The starting design is a 77-residue minibinder that lays its β-strands against an immunoglobulin domain-containing protein from the carp-like fishes (Cyprinoidei). All the structures here are computed, and whether binding goes up or down is a prediction that no experiment has checked.

Target sequence: MFRWLNLLLLFSFIKYSETTIVGNISIHVTGQKGENATLPCDIEARDIFHVILTRLSKNIPVCETEDCSGRVFTKGSCDVFIKDLSFSDAGKYILRVRYTNTPKPQIREYHLQIHAGTSVKKGEDLELDVLLINADKVERSSSSGWTELWTRGHGVSSDRLTDRDGNLTINEFTVNDTGTYRVLDSEGEILITVTVWNTL

Starting binder: MEIIRIQFDKITDKNLYEPYVIAKLESDEEAEKFKEEVKKIAEENGFEPLGDVEYKYGKINGEERYAFWVNIRPKEQ

Co-folded model of the target and the binder:
């Protein structure tokens, strides 16, 4: 349609904006599984044309009011509210805000970490639904720091562990398996933290 | 149909980009068809679309316009 003319116009008239996160700080947000989180936005709310929220390179539907049936909404500002958090919500979010009168978007980056606690009866299996598509490594706290339990591509570190259908299972859970488990993305950022204790 | 503005924005330093296309169109039906043109604009400029083109109708610089966007990344060699 506008092949060569558009290319010339692109070099002459198209604003190839470098609206990047260069110099911007990623905002770290922590939420509890089953509760709500807010991605705080420090941008003037007046004359917003639209808000675009992106996770894993896909745009997430964002309702313009709390009353919509979706889990993700705004309430007249660019703050984004996420209801009923699950582990699958963990990770990096990119917020784009465009005003009615400006061509350049305002961009904010967030890293959402999800916390949870769970207990396991002695002798039963611990099942953690934490092997997200963006998960790279699962580790457990130990006296020497962190012990690797699972990595993407290599799998589990011992025969007491299984990975299946997004779940990491520790068979025959003992008191020695209590503590903190963390899930990291490929950049080393924490996605999920689970505190695990036993019951008798 | 009139294309008012074509803009490519770099969204992250992890190869995420966005075309932002503003057009004067007569209807939502025309806008649905125009989504394919937005994809072609991205592809002709060396990008691949990562999802569906979205659009919104509203006031931009005081004029009623359709705005289109889609996540894109550079094509690999």
């Amino acid at each position: 349609m506008f092949r060569w003319l558009n290319l010339l116009l692109l070099f002459s008239f198209i604003k190839y904006s470098e609206t990047t996160i260069v110099g911007n700080i990623s905002i770290h947000v922590t939420g509890q599984k089953g509760e709500n989180a807010t991605l705080p936005c420090d941008i003037e709310a007046r004359d917003i044309f639209h808000v675009i929220l992106t996770r894993l390179s896909k745009n997430i539907p964002v309702c313009e009011t709390e009353d919509c049936s979706g889990r993700v909404f705004t309430k007249g500002s660019c703050d984004v509210f996420i209801k009923d958090l699950s582990f699958s919500d963990a990770g990096k979010y990119i917020l784009r805000v465009r005003y009615t009168n400006t061509p350049k978007p305002q961009i904010r980056e967030y890293h959402l970490q999800i916390h949870a606690g769970t207990s396991v009866k002695k002798g039963e299996d611990l099942e953690l639904d934490v092997l997200l598509i963006n998960a790279d490594k699962v580790e457990r706290s130990s006296s020497s720091g962190w012990t690797e339990l699972w990595t993407r591509g290599h799998g589990v570190s011992s025969d007491r562990l299984t990975d299946r259908d997004g779940n990491l299972t520790i068979n025959e859970f003992t008191v020695n398996d209590t503590g903190t488990y963390r899930v990291l993305d490929s950049e080393g950022e924490i996605l999920i933290t689970v505190t695990v204790w036993n019951t008798l | 149909m009139e294309i008012i503005r074509i803009q490519f924005d770099k969204i992250t330093d992890k190869n995420l980009y966005e075309p932002y296309v503003i057009a004067k169109l007569e209807s939502d039906e025309e806008a649905e068809k125009f989504k394919e043109e937005v994809k072609k604009i991205a592809e002709e400029n060396g990008f691949e679309p990562l999802g569906d083109v979205e659009y919104k109708y509203g006031k931009i610089n005081g004029e009623e316009r359709y705005a289109f966007w889609v996540n894109i990344r550079p094509k690999e060699q």

The binder's first strand runs past target P103 and P105, while its D9 and E18 form salt bridges with the target's arginines (both with R98, and E18 also with R96). Binder K56, I60 and A67 gather around target F49, and binder W69 rests against target H50 and I52. Each mutant is made from, and compared with, the current lead, which at first is this design.

We begin with F8→Y, in the first strand, where the phenylalanine lies against target Y16 and shares a backbone hydrogen bond with target S17. Predicted binding is essentially unchanged, so the edit is not kept. The binder shifts, and the tyrosine meets target F13 and hydrogen-bonds to target S17, apparently an even trade.

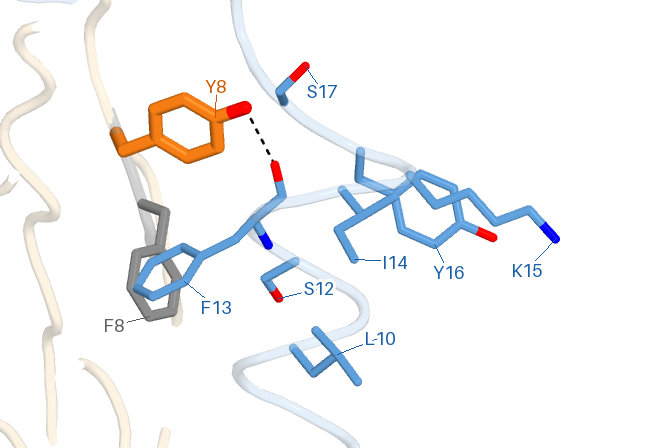
F8→Y near target F13, Y16 and S17, with the old side chain in gray, the new one in orange and target residues in blue. Throughout, dashed lines are the polar contacts of just the one model drawn; the discussion ignores those that don't recur across predictions.

K14→D reverses the charge of a loop lysine that forms a salt bridge with target E187. The result is a predicted gain, and this mutant becomes the current lead. The aspartate finds no lasting partner, but the binder resettles, bringing its I11, L16 and E18 against target I94, S57 and I52, respectively. The benefit may come from that new seating.

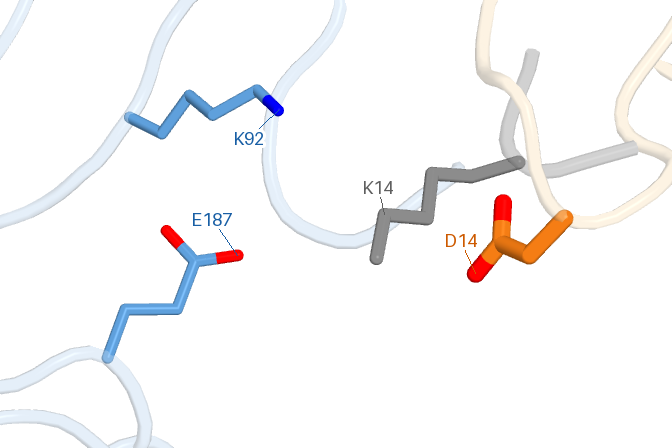
K14→D beside target K92 and E187.

Next comes F8→L/A67→I. In the current lead, F8 contacts target F11 and I14, and A67, on the fifth strand, only grazes target F49. The pair brings a large predicted loss and is dropped. The leucine touches target F13 and I14, the isoleucine presses against target F49, and binder E18 and Y20 both lose target I52. Crowding near F49 is plausible, though the two edits cannot be separated.

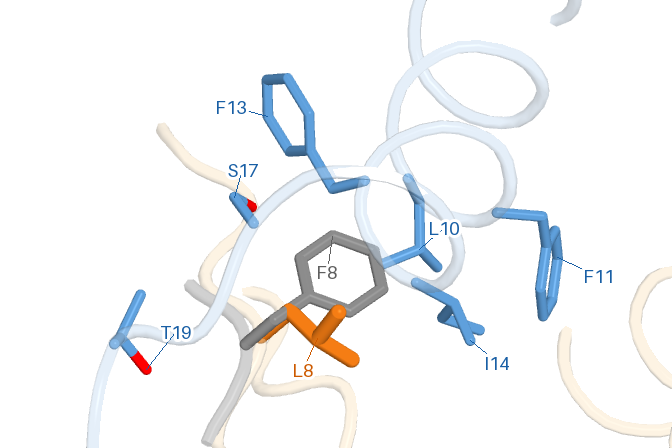
F8→L among target F11, F13 and I14.

Y20→F/W69→Y alters two aromatic strand residues. Both contact target H50 and I52, and Y20 also hydrogen-bonds to that histidine and leans on target R98. A predicted loss follows, and the current lead stays. The smaller ring at 69 keeps its partners, while the phenylalanine, with no hydroxyl to offer, sits against target F49 and R98 in a shifted complex. The contacts do not reveal which edit is costly.

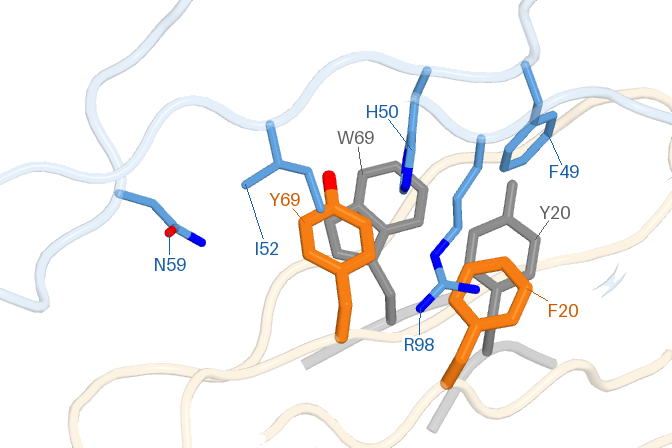
Y20→F/W69→Y with target F49, H50, I52 and R98.

G58→A adds a methyl group to the fourth strand, where the glycine just brushes target F49. This produces a large predicted loss and is set aside. The alanine now bears on that ring, and binder E18 and Y20 again lose target I52. Glycine probably leaves room that the target's phenylalanine needs, so even a small addition disturbs the neighboring fit.

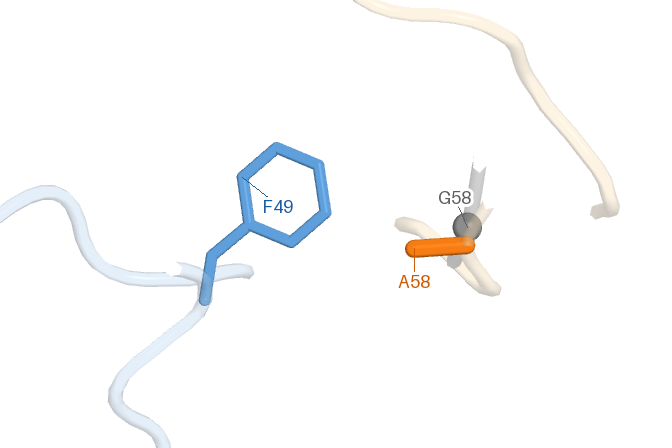
G58→A next to target F49.

In I3→E/Y20→D, the first-strand isoleucine has no consistent target contact, while the tyrosine engages target H50, I52 and R98. There is no clear predicted change, and neither edit is retained. The binder moves: the glutamate skims target F13, the aspartate pairs with target K104, and binder R5 and Q7 leave target P103. Binder Q7 and D9 also reach that lysine, so new polar contacts may compensate. The tyrosine's hydrogen bond seems dispensable, at least in this arrangement.

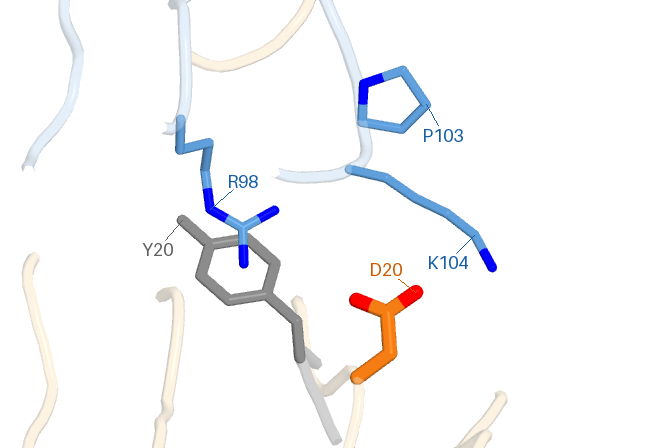
Y20→D near target R98, P103 and K104, with the old binder overlaid on the new pose.

D13→K/N61→D changes two loop residues. D13 lightly touches target I21, and N61 makes a backbone hydrogen bond with target T100. Together they give a predicted gain, and both enter the current lead. The lysine has no regular partner, and the aspartate keeps the backbone bond, which does not require a particular side chain. Elsewhere, binder E18 gains a salt bridge to target R98, and binder N71 gains hydrogen bonds to target T54 and R96. That richer polar network may be the reason, but neither edit can claim it alone.

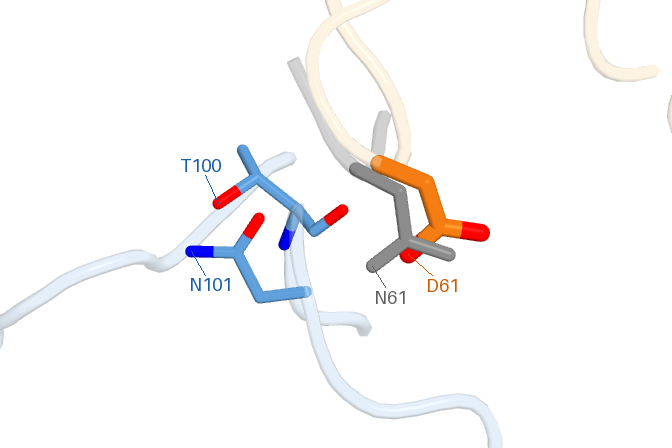
N61→D alongside target T100 and N101.

I72→K puts a charge in the sixth strand, replacing an isoleucine in faint contact with target I14. The outcome is a large predicted loss, so the isoleucine stays. The lysine makes no persistent contact, and as the binder shifts, its L16 loses target S57 and its N71 loses target T54. These changes hardly explain the size of the effect. Perhaps the isoleucine supports the binder's own fold.

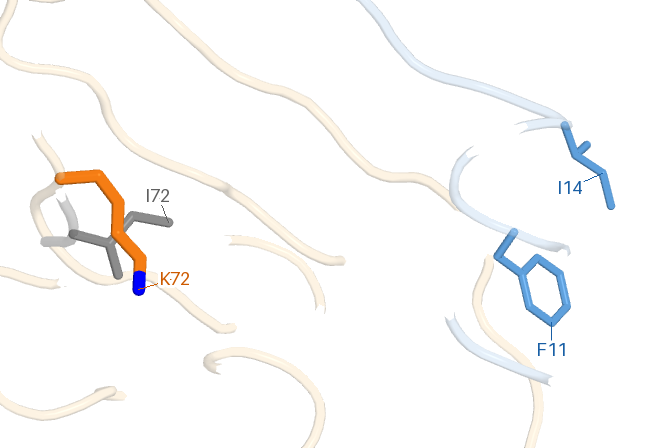
I72→K near target F11 and I14.

With K10→N/K13→E, the edits fall on a first-strand lysine that forms a salt bridge with target E18 and a loop lysine with no stable partner. This one is a predicted loss and goes no further. The asparagine merely skirts target T19, T20 and I21, the glutamate stays unpaired, and binder N71 lets go of target T54 and R96. Losing the salt bridge could matter, as could the more negative charge.

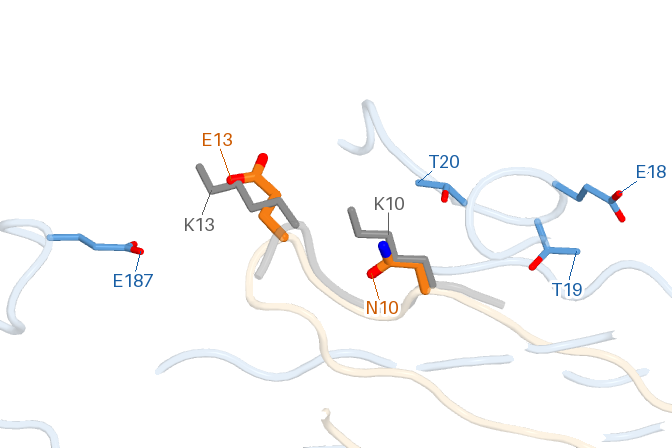
K10→N/K13→E with target E18, T19, T20 and E187.

K56→H replaces a fourth-strand lysine that lies along target F49 and H50, hydrogen-bonds to the F49 backbone and forms a salt bridge with target E64. It is rejected with a large predicted loss. The histidine retains only the contact with the target's phenylalanine. Being shorter and mostly uncharged, it probably cannot match lysine's combination of a greasy stem and a far-reaching positive tip.

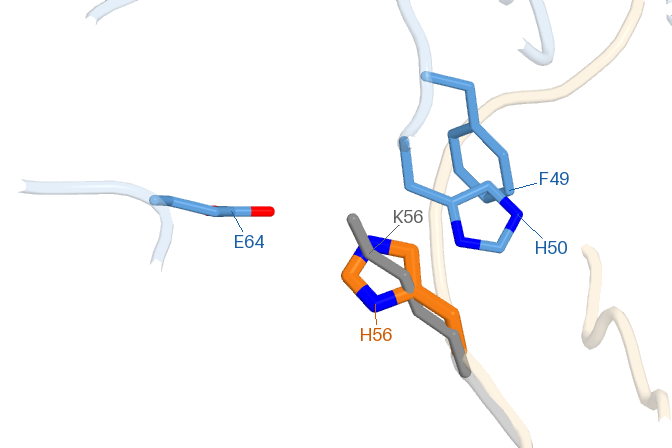
K56→H among target F49, H50 and E64.

A67→S/N71→D edits the alanine at the edge of target F49 and a loop asparagine that hydrogen-bonds to target T54, N59, R96 and the backbone of S57. The model gives a large predicted loss, leaving the current lead in place. In the shifted complex, the serine contacts target F49 more fully, and the aspartate keeps only target R96, now as a salt bridge. Asparagine both donates and accepts hydrogen bonds, whereas aspartate's side chain only accepts. That could explain the broken network, though the serine may share the blame.

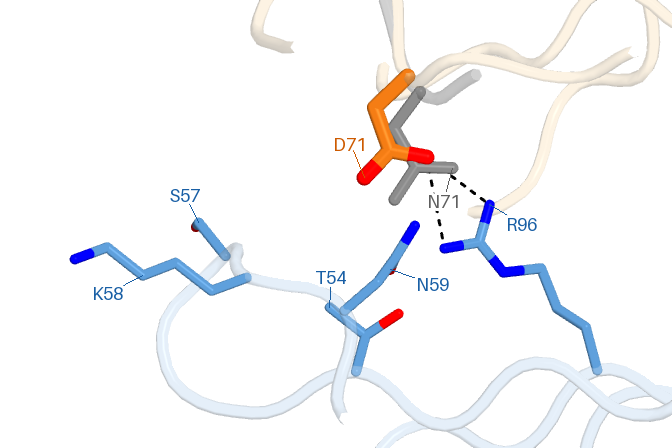
N71→D surrounded by target T54, S57, K58, N59 and R96.

L50→V shortens a loop residue resting on target S57. Predicted binding holds about level, and the edit is not adopted. Valine makes the same contact, suggesting that either hydrophobic side chain will serve.

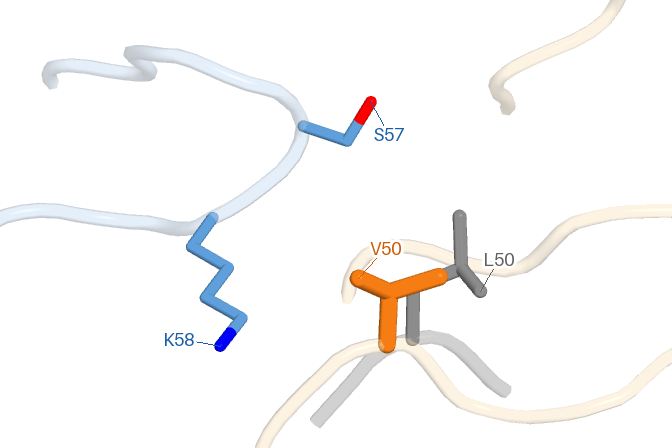
L50→V beside target S57 and K58.

T12→S/P19→A trims two strand residues that make glancing contact with target I94 and L10, respectively. The prediction shows neither gain nor loss to speak of, so the current lead stands. The serine grazes target I21 and I94, and the alanine has no dependable contact. As the binder moves, its I6 gains a backbone hydrogen bond to target K15 while its Y20 loses target H50 and I52, changes that may cancel out.

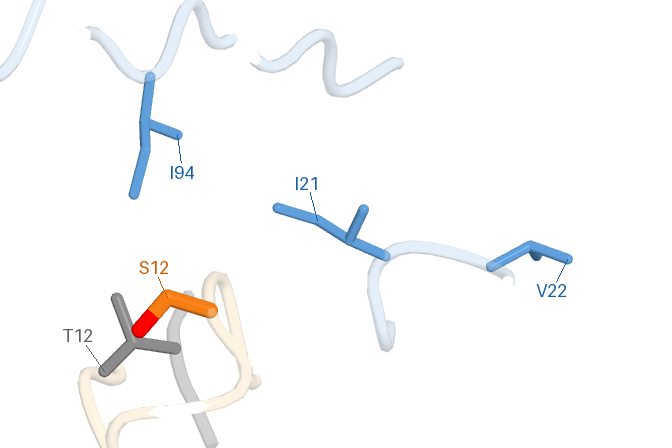
T12→S near target I21, V22 and I94.

F8→M/T12→S combines two first-strand edits, at the phenylalanine lying against target I14 and the threonine just within reach of target I94. Here there is a predicted gain, and both edits are carried forward. The methionine holds no consistent contact, and the serine touches the target as lightly as before. However, binder D9 now meets target P105, and binder D14 forms a salt bridge with target K92, despite sitting near the like-charged target E187. The benefit looks indirect, and since neither edit was tried alone, it belongs to the pair.

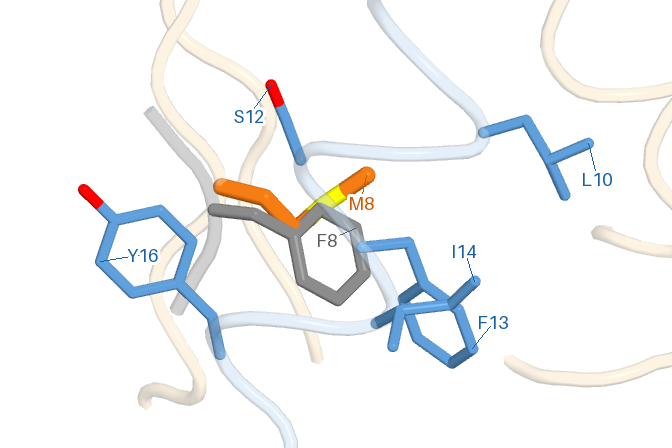
F8→M with target F13, I14 and Y16.

A67→L enlarges the alanine bordering target F49. It registers a predicted loss and is discarded. The leucine contacts target F49 and R98, but binder D9 loses its salt bridge to that arginine, and binder Q7 and Y20 lose hydrogen bonds to target P103 and H50. Every replacement tried at 67 is larger than alanine and appears in a losing mutant, which suggests that space here is tight.

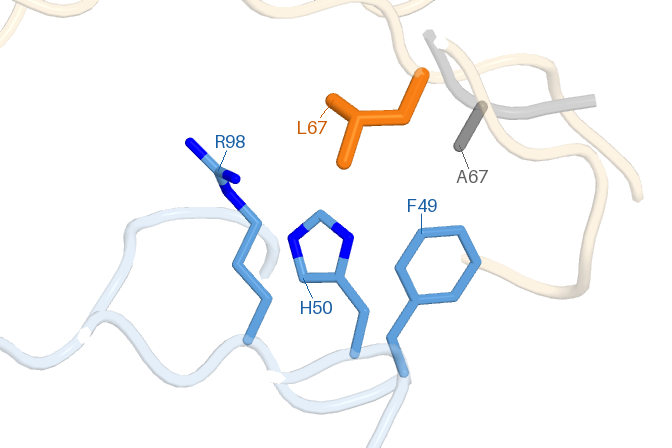
A67→L among target F49, H50 and R98.

The best design overall carries F8→M/T12→S/D13→K/K14→D/N61→D. It shows a large predicted gain over the start, and its interface is modelled with confidence.

Final binder: MEIIRIQMDKISKDNLYEPYVIAKLESDEEAEKFKEEVKKIAEENGFEPLGDVEYKYGKIDGEERYAFWVNIRPKEQ

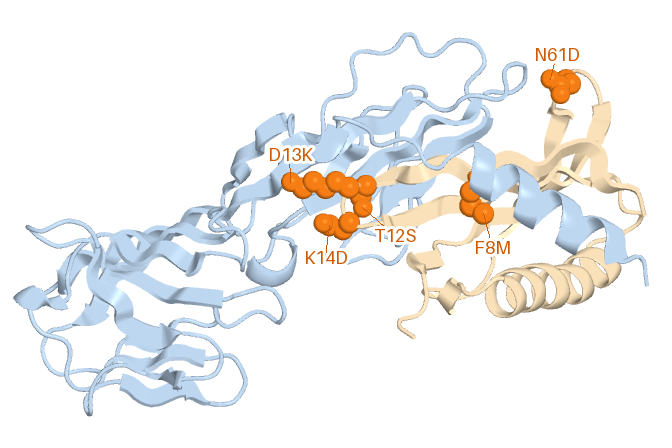
The final complex, with the target in pale blue, the binder in pale orange and side chains that differ from the start as orange spheres.

For this target, the predictions favor a binder that leaves room for target F49: glycine at binder 58 and alanine at 67, with I60 against the ring and K56 reaching past it to target E64. Binder W69 and Y20 cover target H50 and I52, although position 20 tolerates aspartate in one rearranged double mutant. Acidic side chains at binder 9 and 18 suit the target's R96 and R98 patch, and a neutral amide at 71 links target T54, S57, N59 and R96. Binder R5 and Q7 hold target P103, while binder 61 meets target T100 through its backbone.

Around the edges, the predictions favor aspartate at binder 14, near target K92, and keeping lysine at 10, near target E18. They argue against extra bulk beside target F49, histidine in place of binder K56, and lysine in place of binder I72. The gains come from peripheral edits that leave the central side chains intact, so those edges look like the most promising places to explore.